Client: The target is a HicB-like antitoxin domain-containing protein from Lactobacillaceae.

Target sequence: MSKTKIVVYPAVFIQDIETQTFTIIFPDIPSAISQADTLGDALVNAEEVLGLMLYDEAALPTPSSAEKVQQAYPHDRVQLVAVDLIKAAKTVTKPLVKKNTTIPADLAREASERGINFSAVLTQALKRELEKA

Starting nanobody: QLQLQESGPGLVKPSETLSLTCTVSGGSVLSKHASLGWIRQPPGKGLEWIGHILYIRRTIYNPSLENRVTISVDTSKNQFSLKLSSVTAADTAVYYCARQDYSLKGFDHRGQGTLVTVSS

Structure prediction before any mutation:
Amino acid sequence: MSKTKIVVYPAVFIQDIETQTFTIIFPDIPSAISQADTLGDALVNAEEVLGLMLYDEAALPTPSSAEKVQQAYPHDRVQLVAVDLIKAAKTVTKPLVKKNTTIPADLAREASERGINFSAVLTQALKRELEKA
Amino acid sequence: QLQLQESGPGLVKPSETLSLTCTVSGGSVLSKHASLGWIRQPPGKGLEWIGHILYIRRTIYNPSLENRVTISVDTSKNQFSLKLSSVTAADTAVYYCARQDYSLKGFDHRGQGTLVTVSS
């Protein structure tokens, strides 16, 4: 027997005129923001971020009506987005992959002596590089 | 290397406007993969998200504060700012500027925080 916990919130899909990309926001959940290059990806990403922000929240915000949100964002697409919080909680554990790499030995030694987490630093550096694109 | 640093007055009188600036170094103040924003922590309470500024220069505010808050960006100085009008003692808090990667829950970068006290 599987349990579900479906929640529904209005999302605002803001399209950048120049690049045609979408930013997704949830007026009731200020921390729930996402971005996508297409509307299809925007819909998928909206569900994912809604689940990410709410899966472990004990108190859920009351959803606004889509009509009231549309009045606040008259030029943007407003659409209800649903997510199953039980499924989202299972999905939040992201798979990790091992990547072998080589770095200068003196750098590795010094970083180890300072207790630096190599995986965390690499992850952050990769995110910064991807941001440049 | 991305670093965020808050600056501004630590003492504000009731009914006046709280004004803070966040200086960003080691990265751009606007990013397609993250938002920048302001959070605060009143004494003995949890963190409260104040608002975000997006890559497309749109702002999103916490509804409980939206009538009193303005967040703006100055890309030439790589800075963004907070103005909170009509402050009361309830606005006393440690204020942080922060960056939230869209794929993460929580903040991947946060300033050290600055205490702002609202007092006569």

Consultant: Every structure and every effect on binding discussed here is computed rather than measured.

Client: Numbering each chain sequentially, take the nanobody mutant Tyr102His/Ser103Met. True or false: it is predicted to bind less tightly than the start.

Consultant: True, so the start remains the incumbent. In CDR3, Tyr102 lies against the target's Ile33, Ser34 and Gln35, while Ser103 only grazes the target's Leu52 and Lys127. The mutant has no reliable placement. The smaller, more polar histidine may cover the Ile33 strand poorly, but either edit could be responsible.

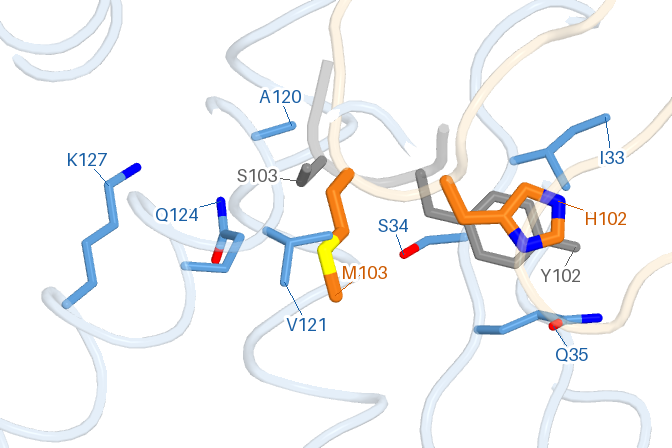
Tyr102His/Ser103Met near target Ile33, Ser34, Gln35 and Lys127, with old side chains gray, new ones orange and target residues blue. Throughout, dashed lines are the polar contacts of just the one model drawn; the text goes by what most predictions agree on, which may be fewer bonds.

Client: Consider Ser103Asn. Does it raise, lower or preserve binding?

Consultant: It preserves predicted binding, and the incumbent stays. The pose shifts, and asparagine keeps a light touch on the target's Leu52 but not Lys127. Neither side chain seems to contribute much here.

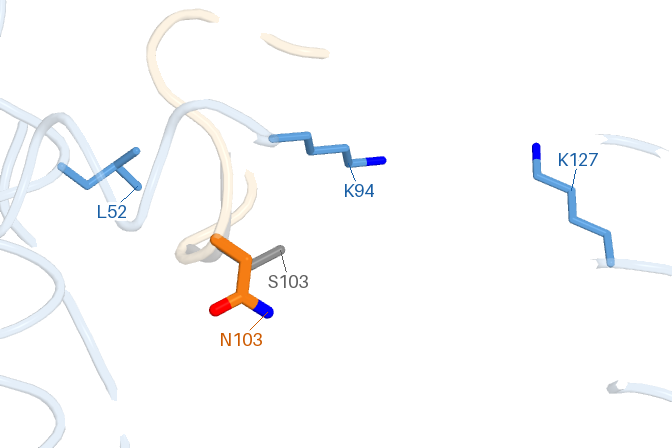
Ser103Asn with target Leu52, Lys94 and Lys127.

Client: Assuming Leu54Tyr were built, would it beat the incumbent?

Consultant: Probably not; it is expected to fall short. Leu54, in CDR2, rests on the target's Thr23 and Ile33, and with tyrosine no dependable pose emerges. A large ring may not fit where the branched aliphatic chain does.

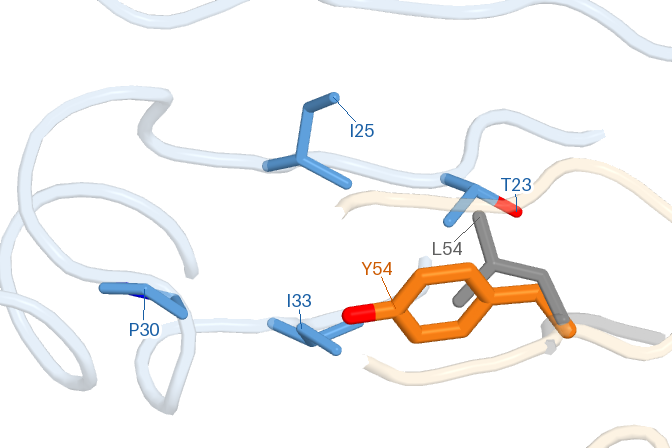
Leu54Tyr laid onto the earlier pose, beside target Thr23, Ile25, Pro30 and Ile33.

Client: True or false: Gln100Tyr/Tyr102Met binds less tightly than the incumbent.

Consultant: True, as modelled. Gln100 in CDR3 hydrogen-bonds to the backbone of the target's Ser31, and the binder's Tyr102 covers the neighbouring target strand. This mutant gives up both the amide and that ring, and its position on the target becomes uncertain. The two edits' effects cannot be separated.

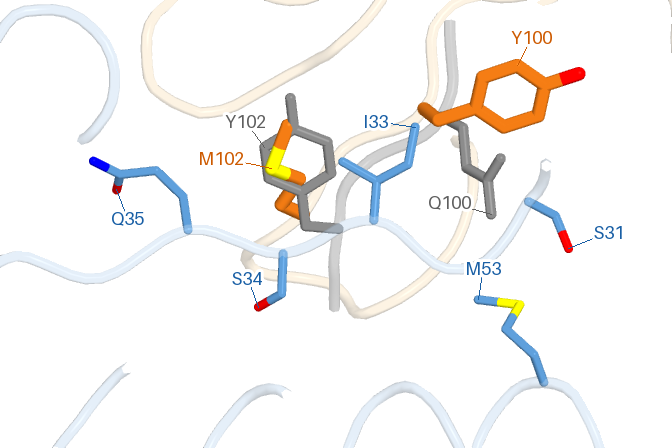
Gln100Tyr/Tyr102Met laid onto the earlier pose, with target Ser31, Ile33, Ser34 and Gln35.

Client: What does Ile60Lys/His109Ser do to binding: raise, lower or preserve it?

Consultant: It lowers predicted binding. Ile60 in CDR2 sits against the target's Ile25, whereas His109 in CDR3 has no consistent partner. The mutant finds no convincing pose. Putting a charge against a hydrophobic residue is the likelier cause, though that is an inference from a paired change.

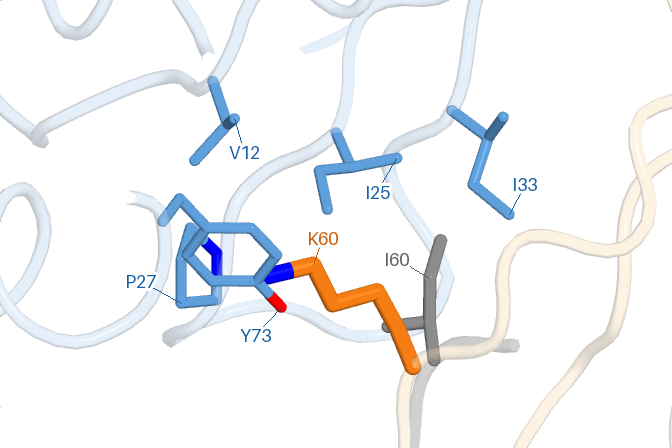
Ile60Lys laid onto the earlier pose, near target Ile25, Pro27 and Tyr73.

Client: If Ser103Gly were made, would it outdo the incumbent?

Consultant: Probably not; they are predicted to be about even, so serine stays. Glycine still skims the target's Leu52 but leaves Lys127, and the binder's His52 stops packing against target Pro30. In this pose the serine side chain appears dispensable.

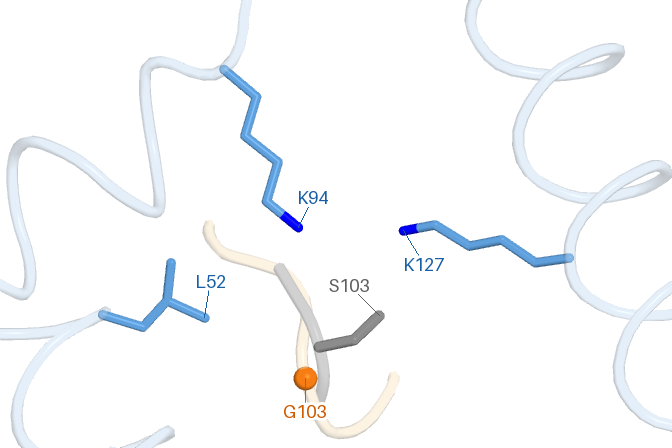
Ser103Gly with target Leu52, Lys94 and Lys127.

Client: True or false: Tyr55His/Leu104Lys binds less tightly than the incumbent.

Consultant: False; it is predicted to bind more tightly, and both edits carry forward. Tyr55 in CDR2 has no stable contact, while histidine brushes the target's Thr23 and Gln35. In CDR3, Lys104 keeps leucine's faint contacts with the target's Leu52 and Met53 but drops Lys127. The binder's Leu54 also loses its packing against target Thr23. These small changes do not clearly explain the gain.

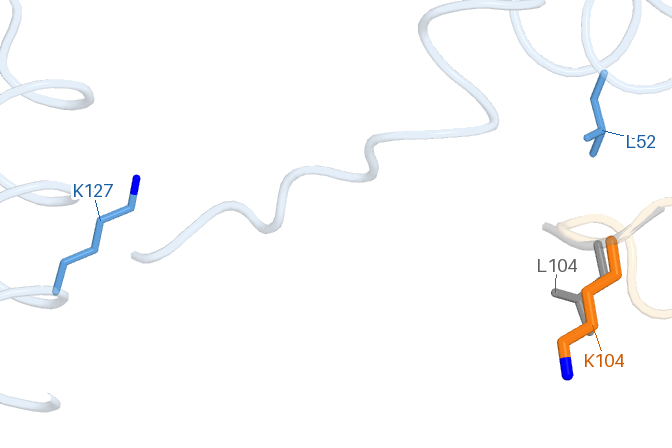
Leu104Lys with target Leu52 and Lys127.

Client: Consider His55Tyr/Lys104Gly. Is binding raised, lowered or preserved?

Consultant: Lowered, and the predicted drop is large. His55 and Lys104 make only light contacts, yet this mutant cannot be placed reliably. Since Tyr55 is the starting residue, it differs from the start only by Gly104. Glycine there may leave CDR3 too flexible, though losing the histidine could add to the drop.

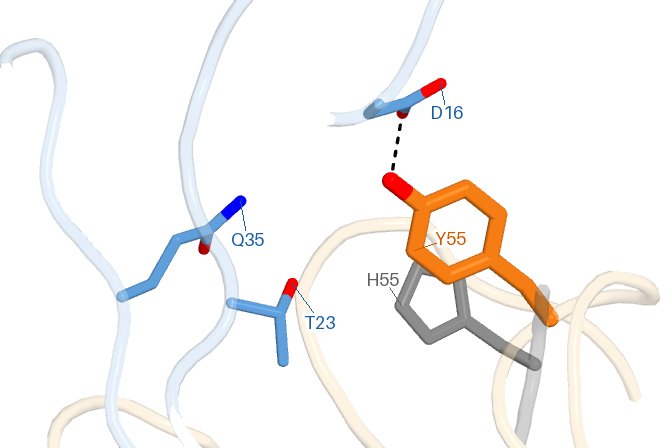
His55Tyr with target Asp16, Thr23 and Gln35.

Client: Supposing Tyr102Phe were built, would it beat the incumbent?

Consultant: Probably not; its computed binding is weaker. Phenylalanine still lies on the target's Ile33 but no longer covers Ser34 or Gln35. Only a hydroxyl has gone, which suggests that tyrosine's polar tip helps seat the ring along the polar part of this strand.

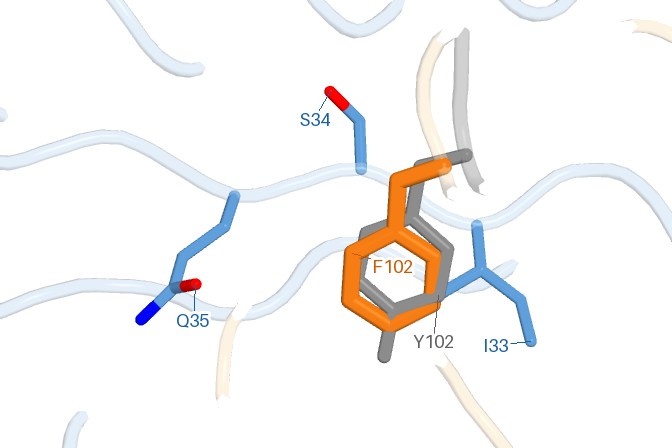
Tyr102Phe with target Ile33, Ser34 and Gln35.

Client: True or false: Ile56Gln/Asp101Leu binds less tightly than the incumbent.

Consultant: False; it is predicted to bind far more tightly and becomes the incumbent. In CDR2, position 56 trades packing against the target's Ile14 for a hydrogen bond to its Thr23. In CDR3, Asp101 has no regular partner, while leucine just reaches target Gly115.

The pose also moves. The backbone of the binder's Lys32 now bonds to target Gln35, and the binder's His52 gains a hydrogen bond and packing with target Ser31. In exchange, the binder loses Trp49's packing against target Pro30, Gln100's against target Ser31, and Lys105's bond to the backbone of target Met53. The benefit may come from this reseating as a whole, and neither edit can take sole credit.

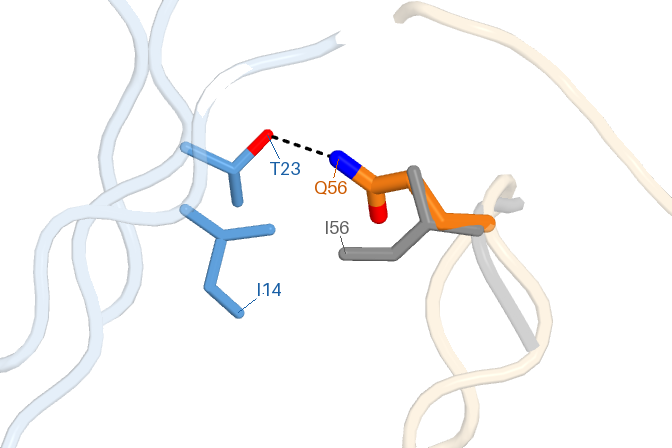
Ile56Gln with target Ile14 and Thr23, the old binder laid onto the new pose.

Client: Take Arg99Tyr. Does it raise, lower or preserve binding?

Consultant: It lowers predicted binding sharply. Arg99 in CDR3 only brushes the target's Gly115, and tyrosine brushes its Glu113 instead, but the pose shifts. The binder's His52 leaves target Ser31 for the Pro30 backbone, its Leu54 slides from target Ile33 to Thr23, and its Trp49 returns to target Pro30. Arginine may therefore matter more for holding the pose than for its own contact.

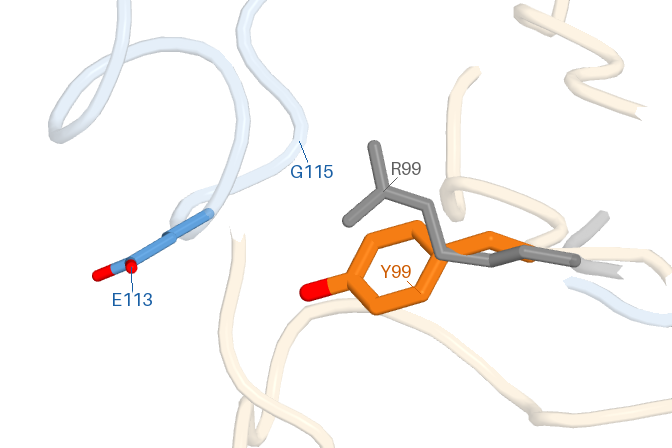
Arg99Tyr with target Glu113 and Gly115.

Client: Would Leu54Asp, if built, beat the incumbent?

Consultant: Probably not; it is expected to fall far short. Leucine presses against the target's Ile33, and with aspartate there is no trustworthy pose. A short, charged side chain would pay to shed water beside that isoleucine and probably get little packing in return.

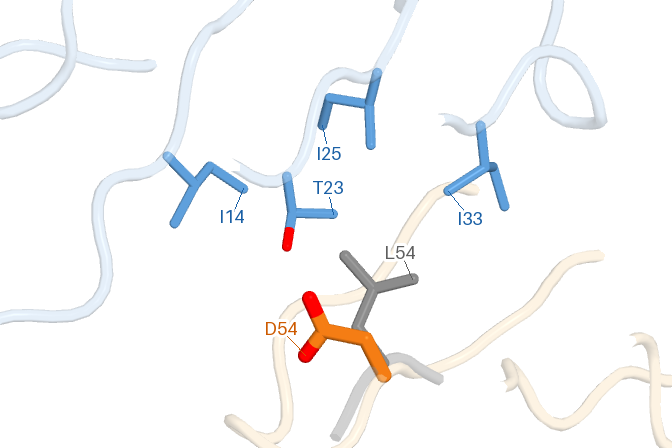
Leu54Asp laid onto the earlier pose, with target Ile14, Thr23, Ile25 and Ile33.

Client: True or false: Arg58Lys binds less tightly than the incumbent.

Consultant: True, according to the prediction. At this CDR2 position, both side chains lie against the target's Ile14 and form a salt bridge with its Asp76. Elsewhere, the binder's His52 swaps its hydrogen bond to target Ser31 for a backbone bond and packing with Pro30. The contacts leave the loss largely unexplained, although arginine's broad, flat tip may hold the geometry better.

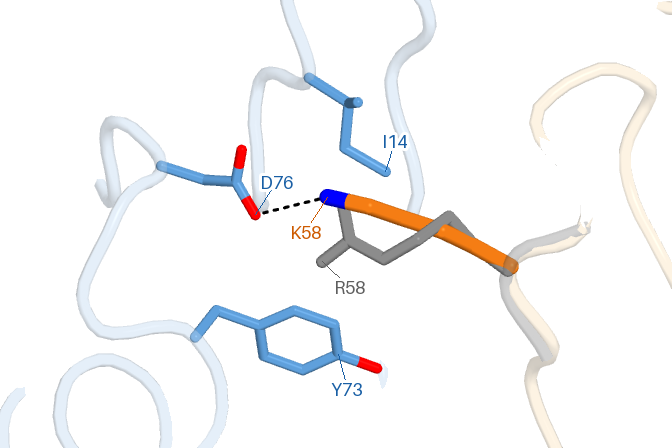
Arg58Lys with target Ile14, Tyr73 and Asp76.

Client: Consider His55Tyr/Ser103Gly. Does binding rise, fall or hold?

Consultant: It holds, as modelled, and the incumbent is unchanged. In the current pose, Ser103 pairs its backbone with that of the target's Ile33 and also hydrogen-bonds to target Ser34. Glycine keeps only the backbone bond. His55 lightly meets the target's Asp16, Thr23 and Gln35, whereas tyrosine meets just Asp16. The binder's His52 also moves from target Ser31 to the Pro30 backbone. The edits could both be neutral, or they could cancel.

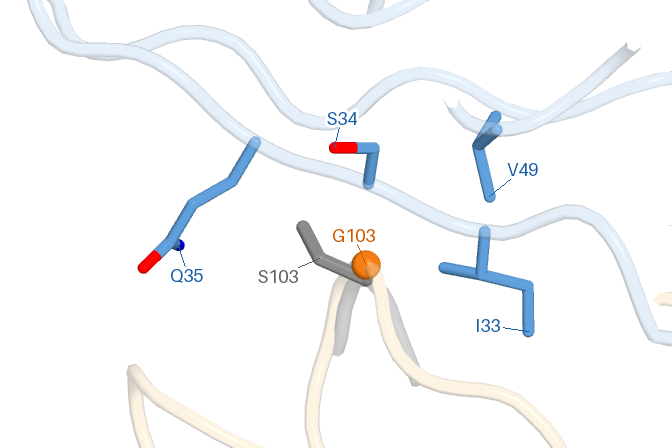
Ser103Gly with target Ile33, Ser34, Gln35 and Val49.

Client: Assuming Leu54Gly were made, would it outperform the incumbent?

Consultant: Probably not; predicted binding is much weaker. Glycine removes the side chain that covers the target's Ile33, and the nanobody has no clear placement. With tyrosine and aspartate also losing, the site appears to need a hydrophobic side chain of about leucine's size.

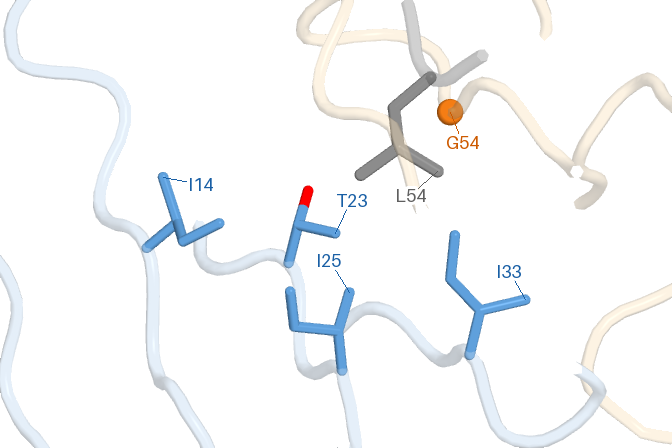
Leu54Gly laid onto the earlier pose, with target Ile14, Thr23, Ile25 and Ile33.

Client: True or false: Ser103Gly alone, made on this incumbent, weakens binding.

Consultant: False; it is predicted to bind more tightly, and the edit carries forward. Again the backbone bond to the target's Ile33 survives and the bond to its Ser34 goes. This time the binder's Gln56 gains a hydrogen bond and packing with target Asp16. Glycine may let the paired backbones settle so that CDR2 fits better. That pairing is absent in the starting design, where the same edit is neutral. This mutant also differs from His55Tyr/Ser103Gly only at position 55, which favors histidine there.

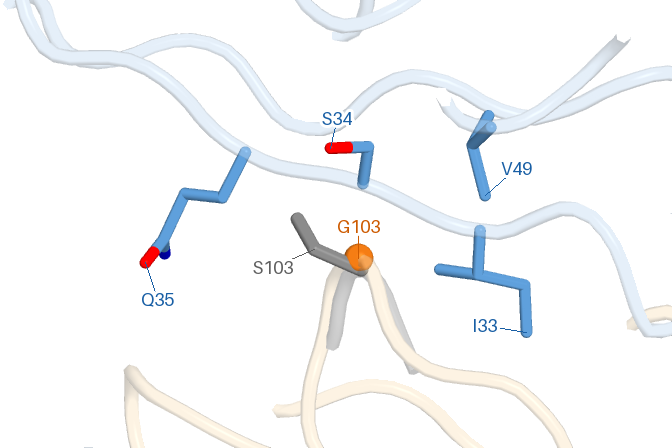
Ser103Gly beside target Ile33, Ser34, Gln35 and Val49.

Client: Consider His33Gln. Does it raise, lower or preserve binding?

Consultant: It preserves computed binding, so histidine stays. The binder's His33, in CDR1, skims the target's Gln35 and Arg114, and glutamine keeps only the first of these. The position seems peripheral in this pose.

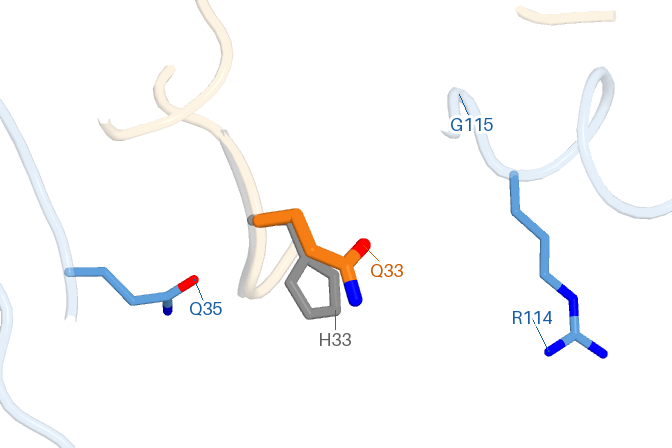
His33Gln with target Gln35, Arg114 and Gly115.

Client: Which design comes out best overall?

Consultant: The one carrying Tyr55His/Ile56Gln/Asp101Leu/Ser103Gly/Leu104Lys. It is predicted to bind far better than the start, and its interface is modelled with confidence.

Final nanobody: QLQLQESGPGLVKPSETLSLTCTVSGGSVLSKHASLGWIRQPPGKGLEWIGHILHQRRTIYNPSLENRVTISVDTSKNQFSLKLSSVTAADTAVYYCARQLYGKKGFDHRGQGTLVTVSS

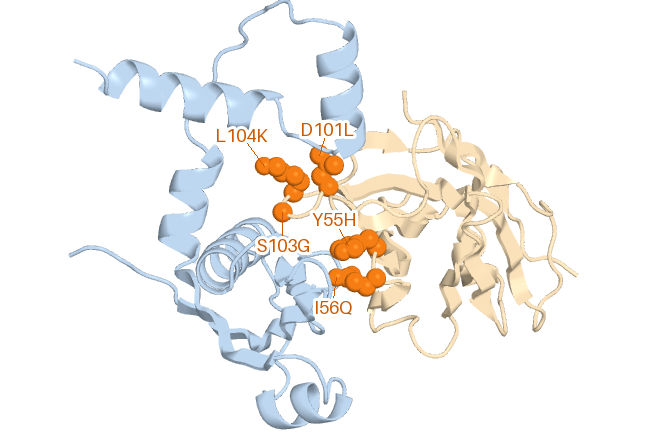
The whole final complex, with the target pale blue, the binder pale orange and side chains that differ from the start as orange spheres.

Client: So what does this target want from a binder?

Consultant: The predictions favor a grip centred on the target's Ile33 strand. The binder supplies a medium-sized aliphatic side chain at 54, a tyrosine with its hydroxyl at 102, and a backbone hydrogen bond from 103, where glycine does better than serine in the final pose. Alongside, the binder's His52 and Gln100 hydrogen-bond to target Ser31, and its hydrophobic Ile60 covers target Ile25 and Pro30.

Around that core, they favor polar and positive partners for the target's acidic residues. The binder's His55 and Gln56 both bond to target Asp16, with Gln56 also reaching target Thr23. Arg58 pairs with target Asp76 and does better than lysine. The binder's Lys105, which no mutant alters, pairs with target Asp56 while lying across Leu52 and Met53.

They disfavor a large ring, a negative charge or glycine at 54, phenylalanine at 102 and tyrosine in place of Arg99. Lysine at 60 and glycine at 104 also look risky, though each appears only in a paired edit. A residue with little direct contact may still support the pose, and an edit that is neutral in one pose can be worth revisiting in another.